The target is a DUF4376 domain-containing protein from an unclassified Hyphomicrobium, and the sequence here may be just one domain of it. The site combines a helical surface with a neighbouring stretch of loop near the C-terminus. The binder is a 124-residue nanobody (VHH).

Target sequence: MASTTYTLNGANLTPGQPFVESGIAYPANWLALASNDDLAAHGIVKTVVSDPDPTPEEIKARLVAVADRKILALQASGVTINGVAVETTEKGLIMIGGAAQRADKDPSAVCHWTIAPGVDVDLNAETTTALGLAVSNWVDAGYVTLRAVYAAIDAGTITTAAQVEDPTTVGVMGWPVATITT

Starting nanobody: QVQLQESGGGLVQAGGSLKLSCTASGLTSDIENMGWFRQIARKKREFVASIYLQSGITNYLDSVKGRFIISRDDAKNTLYLQMNSLKPEDTAVYYCAALALKRVGGKEVPTNYWGQGTQVTVSS

Here is the predicted structure of the unmutated complex.
Amino acid sequence: MASTTYTLNGANLTPGQPFVESGIAYPANWLALASNDDLAAHGIVKTVVSDPDPTPEEIKARLVAVADRKILALQASGVTINGVAVETTEKGLIMIGGAAQRADKDPSAVCHWTIAPGVDVDLNAETTTALGLAVSNWVDAGYVTLRAVYAAIDAGTITTAAQVEDPTTVGVMGWPVATITT
Amino acid sequence: QVQLQESGGGLVQAGGSLKLSCTASGLTSDIENMGWFRQIARKKREFVASIYLQSGITNYLDSVKGRFIISRDDAKNTLYLQMNSLKPEDTAVYYCAALALKRVGGKEVPTNYWGQGTQVTVSS
Repeated sequence: MASTTYTLNGANLTPGQPFVESGIAYPANWLALASNDDLAAHGIVKTVVSDPDPTPEEIKARLVAVADRKILALQASGVTINGVAVETTEKGLIMIGGAAQRADKDPSAVCHWTIAPGVDVDLNAETTTALGLAVSNWVDAGYVTLRAVYAAIDAGTITTAAQVEDPTTVGVMGWPVATITT
Repeated sequence: QVQLQESGGGLVQAGGSLKLSCTASGLTSDIENMGWFRQIARKKREFVASIYLQSGITNYLDSVKGRFIISRDDAKNTLYLQMNSLKPEDTAVYYCAALALKRVGGKEVPTNYWGQGTQVTVSS
């Protein structure tokens, strides 16, 4: 949002209106067509008030918002561990967490896990427990990176959204990958 | 508070292998993530590989996937980078890095530590 005013000898000129200066009549569109050199030659002062640049705090807040969206996008993508896809949405984490708790208490448990529409696997208790731990570790790794990204934003090491998306470009170790083979 | 000591660099023919080591000492219990960066002459430092210490989750630069293997020995506080099928474009100074998340007064203070670097030269 910018505003422009024109003054001549301290008096405002209205854009779109004709005016007279030193006995010379100027047409209504003269200000719209005049170059800055034309304005100066006729003693007309053009004042432009632009929107202020964002403060450093506003810039950092925007970058933090990018980082927050990045961690949410990672969690929405899910993780695949040794070929077993796990949704890491809130519901997905509850489901794998519950399955792992059951498997930890019942060594004979069989977890019937859907990895894609119409594609199911049967997991024994040992594998189900290990899967739950691996998913939890993956979620934690994302938050480790998020904290490092927050600190790099605060320190001025990360200054662009692209650097939030790939912090390795500025010497910060990056986001965990979504496919894990152990 | 954390010191990183690299070793294992040197000269190798294209197609050969090297294994880099990085031993961490000092207040190592705060380290969450370790990795390798490299600096090719007159370029910015480039990420190579990392490992999250609690989970063992690894990340790799796309151009080194399948050729480089990051690993660690917890008992020795030592990070390794096994570099296979080396190419002349892998020539660089390789730096060990560690991210520590130290808690001070209830706040986490992330700190990056760097080793001194070790030269890897791959001849054609």

Numbering runs sequentially along each chain, without an antibody scheme, so residues numbered 137 or higher always belong to the target. The structures and binding effects below, however believable, are computed and have not been measured.

At the start, the nanobody's CDR3 lies along the target helix from Val144 to Ala151. CDR1 and the framework meet the loop around Met173, while CDR2 spans both helix and loop.

## Variant 1: S55G/I57V

This pair of CDR2 replacements is predicted to improve binding. The binder's Ser55 rests against target Asn137, which Gly55 only grazes. Ile57 contacts target Trp138 and Ile180, whereas the shorter Val57 settles against Asn137 and Ala141. Elsewhere, binder Asn59 gains a hydrogen bond to the backbone of Gly174, and Leu101 reaches Arg147.

Smaller side chains may let CDR2 sit more comfortably against the helix, though the two effects cannot be separated. Both replacements enter the working design.

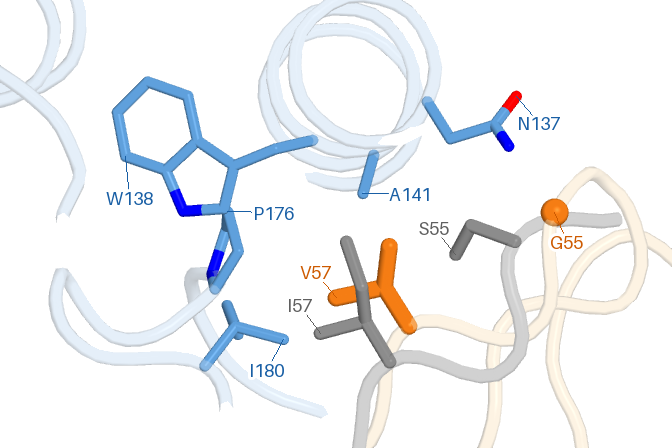
S55G/I57V near Asn137, Trp138, Ala141 and Ile180, with old side chains in gray, new ones in orange and target residues in blue. In every panel, a dashed line is a polar contact in that particular model; a bond that most other predictions lack is treated as absent in the text.

## Variant 2: E108Y

With this CDR3 replacement, the modelled interaction gets much stronger. The binder's Glu108 forms a salt bridge with target Arg147, and Tyr108 gives up that charge pairing while still lying against the arginine. Binder Glu32 and Leu99 pick up Met173, and Leu101 takes over Ala148 from Leu99. Ser50 loses Met173, and Asn59 loses its bond to Gly174.

An aromatic ring can be a good partner for arginine, and an exposed salt bridge is often worth little, which may explain the gain. Tyr108 is carried forward.

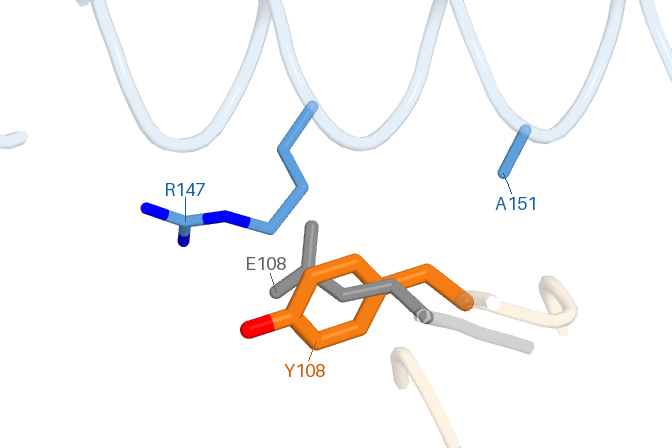
E108Y beside target Arg147 and Ala151.

## Variant 3: Y52V/G55Y/Y108F

This combination is expected to be a far weaker binder. In CDR2, Tyr52 covers target Ala141 and Val144 and hydrogen-bonds to Thr145 and the Gly174 backbone. Val52 manages only a faint touch on Ala141. Tyr55 makes new contacts with Asn137, Asp140 and Val144, while Phe108 leaves Arg147 and just brushes Ala151.

Losing the ring that links the target's helix and loop is a likely cause, but the changes at 55 and 108 may contribute. None is kept.

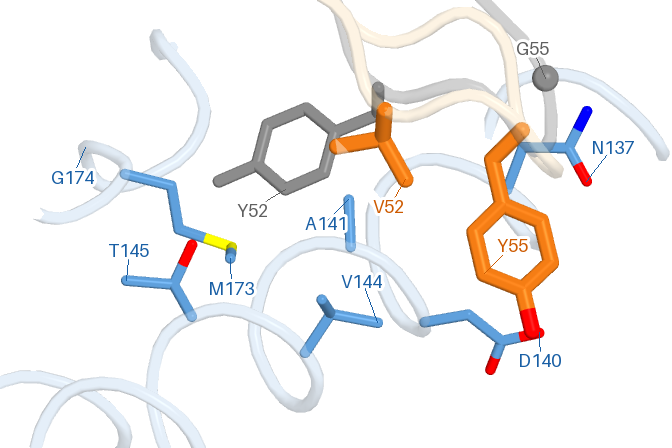
Y52V/G55Y among target Asn137, Asp140, Ala141, Val144, Thr145 and Gly174.

## Variant 4: P110L

Leucine at this CDR3 position is predicted to be helpful. The binder's Pro110 sits over target Ala151 and Ala152, whereas Leu110 contacts Ala148, a helical turn earlier. Binder Ser50 regains Met173 as Glu32 loses it.

Alanines leave room on a helix face for a partner's larger nonpolar side chain, and leucine may fill that space better than proline. Leu110 joins the working design.

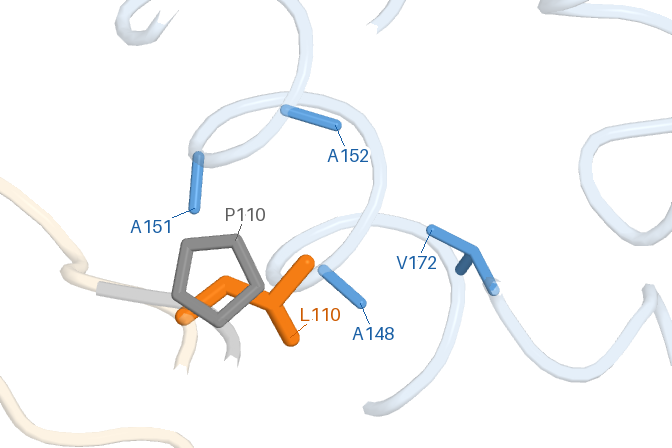
P110L with target Ala148, Ala151, Ala152 and Val172.

## Variant 5: E32Y/L99A/Y108E

Together, these replacements are predicted to bind better than the working design. In CDR1, Glu32 touches target Val144, and Tyr32 extends that contact to Ala148. In CDR3, Leu99 lies against Val172 and Met173, while Ala99 hardly reaches Met173. Tyr108, by now hydrogen-bonded to Arg147, reverts to glutamate and restores the salt bridge. CDR2 also gains contacts: Tyr52 with Pro176, Val57 with Trp138, and Asn59 with the Val177 backbone.

A ring plausibly suits the nonpolar Val144/Ala148 patch better than a carboxylate does. Since Tyr108 was a large predicted gain on its own, the other replacements may be outweighing its removal, or changing what that position prefers. All three are carried forward.

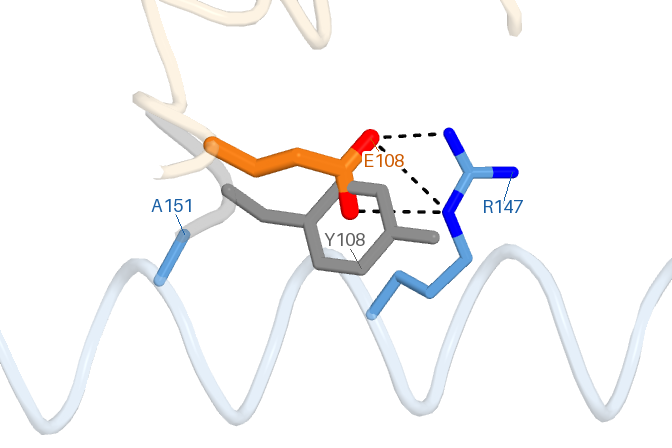
Y108E next to target Arg147 and Ala151.

## Variant 6: Y52G

This single replacement is predicted to impair binding severely. Glycine removes the binder side chain that contacts target Ala141, Val144 and Pro176 and hydrogen-bonds to Thr145 and Gly174. The variant cannot be placed reliably on the target, so there are no new contacts to describe.

With nothing else changed, this is direct evidence that the modelled complex depends on position 52. Tyr52 stays.

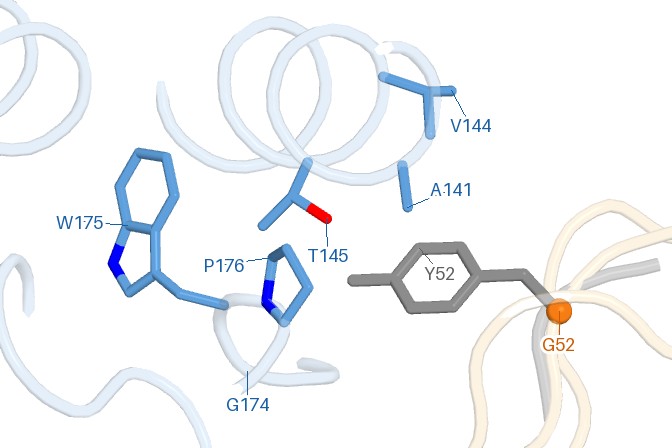
Y52G overlaid on the working design's pose, with target Ala141, Val144, Thr145, Gly174 and Pro176.

## Variant 7: N33Y/V57M

Here the modelled interaction gets weaker. In CDR1, Tyr33 contacts target Met173 just as Asn33 does. Met57 keeps Trp138 but trades Asn137 and Ala141 on the helix for Pro176 and Ile180 in the loop. Binder Tyr32 and Tyr52 gain Met173, and Asn112 bonds to the Gly171 backbone. However, Phe37 loses Met173, Tyr52 loses Pro176, and Asn59 loses its bond to Val177.

The added bulk seems to rearrange the fit around the loop, and either replacement could be responsible. Both are dropped.

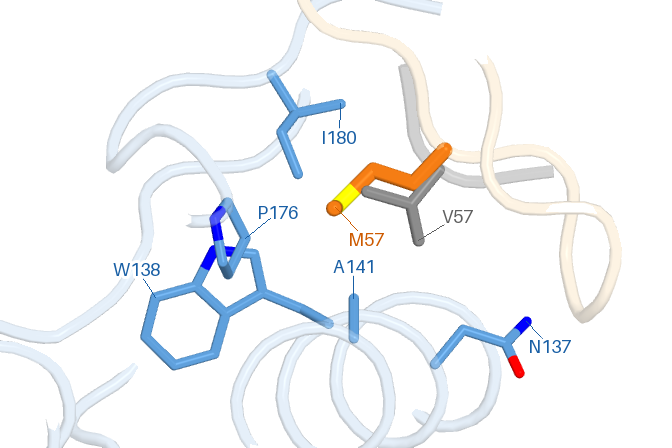
V57M among target Asn137, Trp138, Ala141, Pro176 and Ile180.

## Variant 8: L101Y/L110V

These CDR3 replacements are predicted to be very harmful. Tyr101 keeps the leucine's contacts with target Arg147 and Ala148 and adds a hydrogen bond to the Val144 backbone. Val110 retains Ala148 but falls short of Val172, which Leu110 reaches in the working design. Despite small gains around Gly171 and Met173, the binder loses the contacts of Tyr52 with Pro176 and Asn59 with Val177, and Glu108 fits less closely against Arg147.

The ring may crowd the helix while the valine leaves a gap, so a new hydrogen bond is no guarantee of a better fit. Both leucines stay.

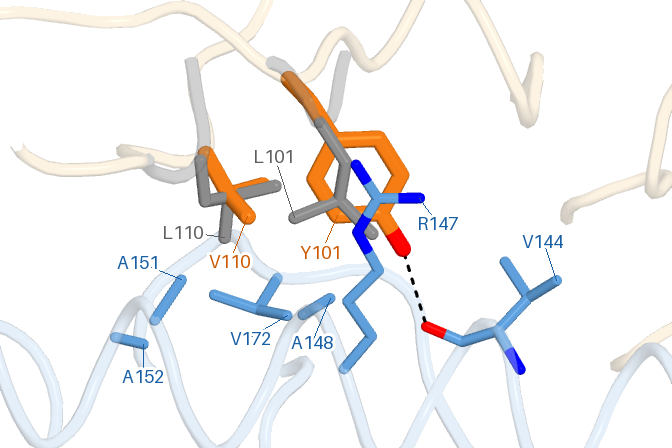
L101Y/L110V with target Val144, Arg147, Ala148 and Val172.

## Variant 9: N33L/Y52F/N59S

The result is predicted to bind far worse. No dependable placement emerges, so only the old contacts offer clues. The binder's Asn33 meets target Met173, Tyr52 hydrogen-bonds to Thr145 and Gly174, and Asn59 bonds to the backbone of Trp175 and Val177.

Phenylalanine lacks the tyrosine hydroxyl, serine may be too short to replace the Asn59 amide, and leucine makes position 33 nonpolar. This variant alone cannot show which matters, and it is set aside.

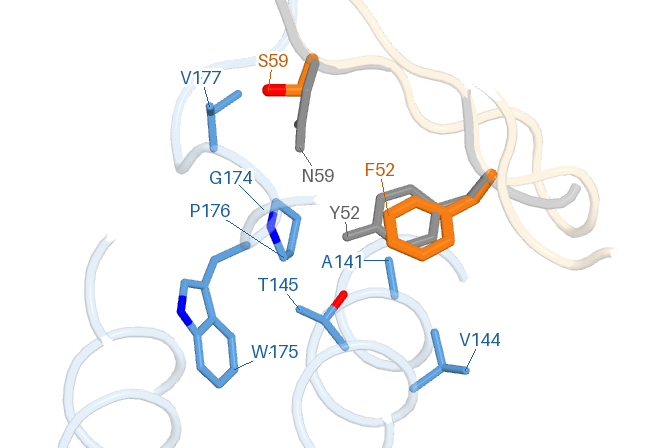
Y52F/N59S overlaid on the working design's pose, near target Thr145, Gly174, Trp175 and Val177.

## Variant 10: G55S/V57I/L110P

Returning these positions to their starting residues is predicted to impair binding greatly. Ser55 makes fuller contact with target Asn137, but Ile57 holds only Trp138, giving up Asn137 and Ala141. Pro110 leaves Ala148 and Val172 for Ala151, Ala152 and Ala155. The binder's Tyr52 also loses Val144.

This agrees with variants 1 and 4, and suggests that their replacements, taken together, still matter after the later changes. The working design is unchanged.

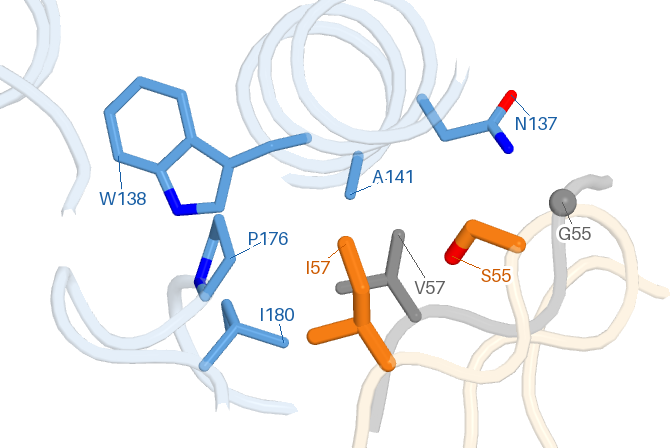
G55S/V57I near target Asn137, Trp138, Ala141 and Ile180.

## Variant 11: L101M

The methionine version is expected to be a weaker binder. Met101 touches target Arg147 and Ala148 as Leu101 does, so its own contacts don't explain the difference. Around it, binder Tyr32 loses Ala148, Glu108 sits less snugly on Arg147, and Asn59 loses its bond to Val177, although Ala99 and Leu110 gain contacts.

Leucine's compact, branched shape may support its neighbours better than a flexible chain. Leu101 is retained.

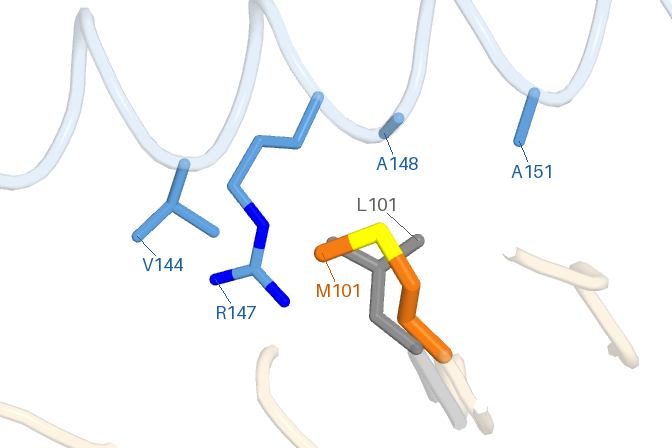
L101M beside target Val144, Arg147 and Ala148.

## Variant 12: G35M/L101R

With this pair, the modelled interaction gets much weaker, and the variant has no trustworthy position on the target. The binder's Gly35, in CDR1, lies just within reach of target Met173, where a methionine might not fit. Arg101 would put a positive charge beside target Arg147 and remove the leucine covering Ala148.

Crowding and charge repulsion are both plausible, but neither is tested separately. Neither replacement is kept.

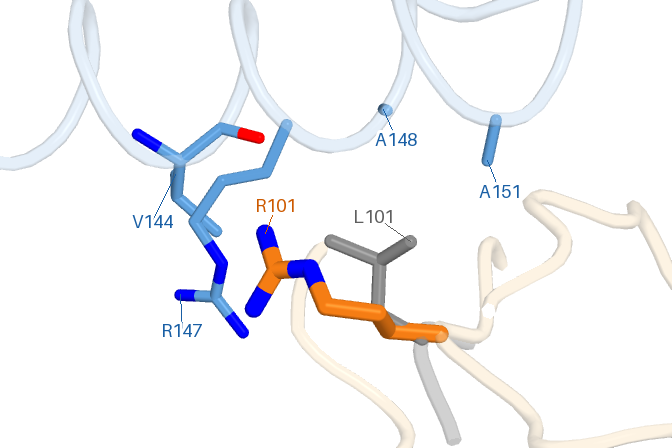
L101R overlaid on the working design's pose, with target Val144, Arg147 and Ala148.

## Variant 13: N33R/Q54T/G55S

This set is predicted to be harmless, with no clear benefit. Arg33 keeps the contact with target Met173 and adds hydrogen bonds to the Met173 and Gly174 backbone. In CDR2, Gln54 only skims Asn137 and Asp140, Thr54 has no consistent partner, and Ser55 rests on Asn137. Binder Phe47 and Ser50 gain Met173, while Tyr52 loses Pro176 and Val57 loses Trp138.

The gains and losses may cancel, and Ser55 appears tolerable in this company. The working design stays as it is.

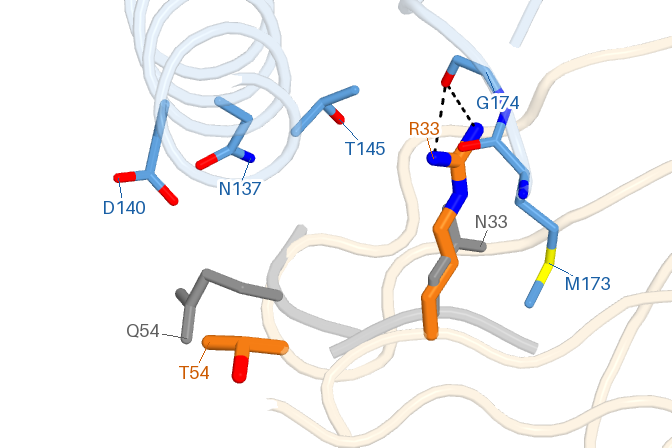
N33R/Q54T with target Asn137, Asp140, Met173 and Gly174.

## Variant 14: Y52L/L101F

These replacements are predicted to weaken binding sharply. Of Tyr52's target partners, Leu52 keeps only Ala141, and Phe101 holds Arg147 but loses Ala148. The nanobody shifts on the target, and its Val57 comes away from Trp138.

Nonpolar character alone seems insufficient at these positions, where shape probably matters too. Either replacement could drive the loss, and both are discarded.

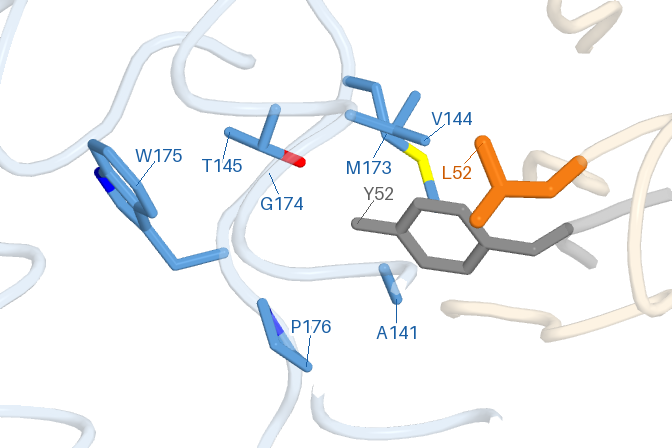
Y52L among target Ala141, Val144, Thr145, Gly174 and Pro176.

## Variant 15: Y52F/V109I

Predicted binding is essentially unchanged by this pair. Phe52 loses the hydrogen bonds to target Thr145 and Gly174 but preserves the ring's contacts with Ala141, Val144 and Pro176. In CDR3, Ile109 only grazes Ala151, as Val109 does.

Because position 109 is so peripheral, this suggests that the ring at 52 matters more than the hydroxyl. It also points to N33L, N59S or the combination as the problem in variant 9. Neither replacement is adopted.

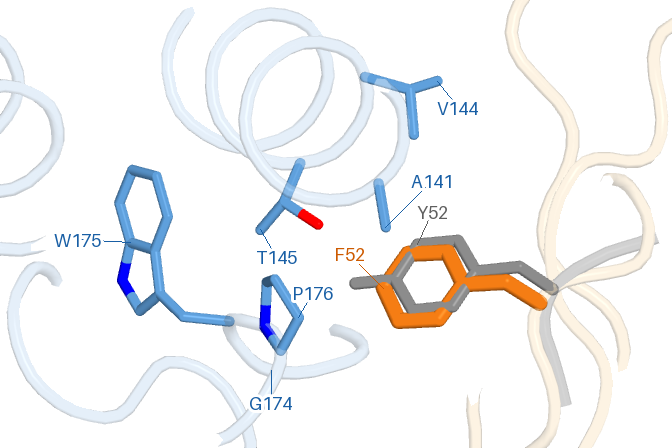
Y52F with target Ala141, Val144, Thr145, Gly174 and Pro176.

## The overall best design

The best design is variant 5, which carries E32Y/S55G/I57V/L99A/P110L and is expected to be a far stronger binder than the starting nanobody. Its interface is modelled with confidence.

Final sequence: QVQLQESGGGLVQAGGSLKLSCTASGLTSDIYNMGWFRQIARKKREFVASIYLQGGVTNYLDSVKGRFIISRDDAKNTLYLQMNSLKPEDTAVYYCAAAALKRVGGKEVLTNYWGQGTQVTVSS

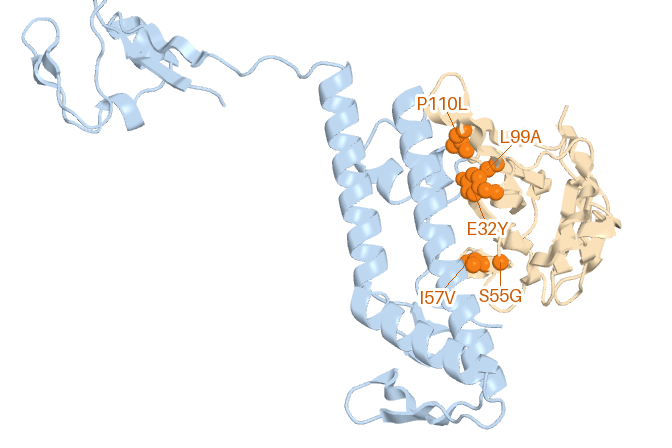
The whole final complex, with the target in pale blue, the binder in pale orange and side chains that differ from the start as orange spheres.

## What this target wants from a binder

Above all, the predictions favor an aromatic ring at binder position 52, tyrosine or phenylalanine, against target Ala141, Val144 and Pro176. They also favor nonpolar coverage around Ala148, with leucine at 101 and at 110, the latter also reaching Val172. Tyr32 adds to that coverage, though its benefit appears only in combination, alongside Ala99. The compact Gly55/Val57 pair suits the helix near Asn137 and Ala141. Target Arg147 accepts tyrosine or glutamate at 108, with tyrosine favored in the only isolated comparison.

Along the target's loop, the best model uses Asn59 to bond to the Trp175 and Val177 backbone, Asn33 and Phe37 against Met173, and Phe37, Phe47 and Trp114 around Thr168 and Gly171. At the edges, binder Lys65 bonds to the Thr179 backbone and Lys107 pairs with Asp154. None of these is tested alone.

The predictions argue against removing the ring at 52, returning to proline at 110, or replacing Leu101. Methionine there is harmful alone, and tyrosine, phenylalanine and arginine appear only in much weaker modelled combinations. Extra bulk at 35 or 57 and a shorter side chain at 59 also deserve caution, as does trading nonpolar fit for an extra hydrogen bond.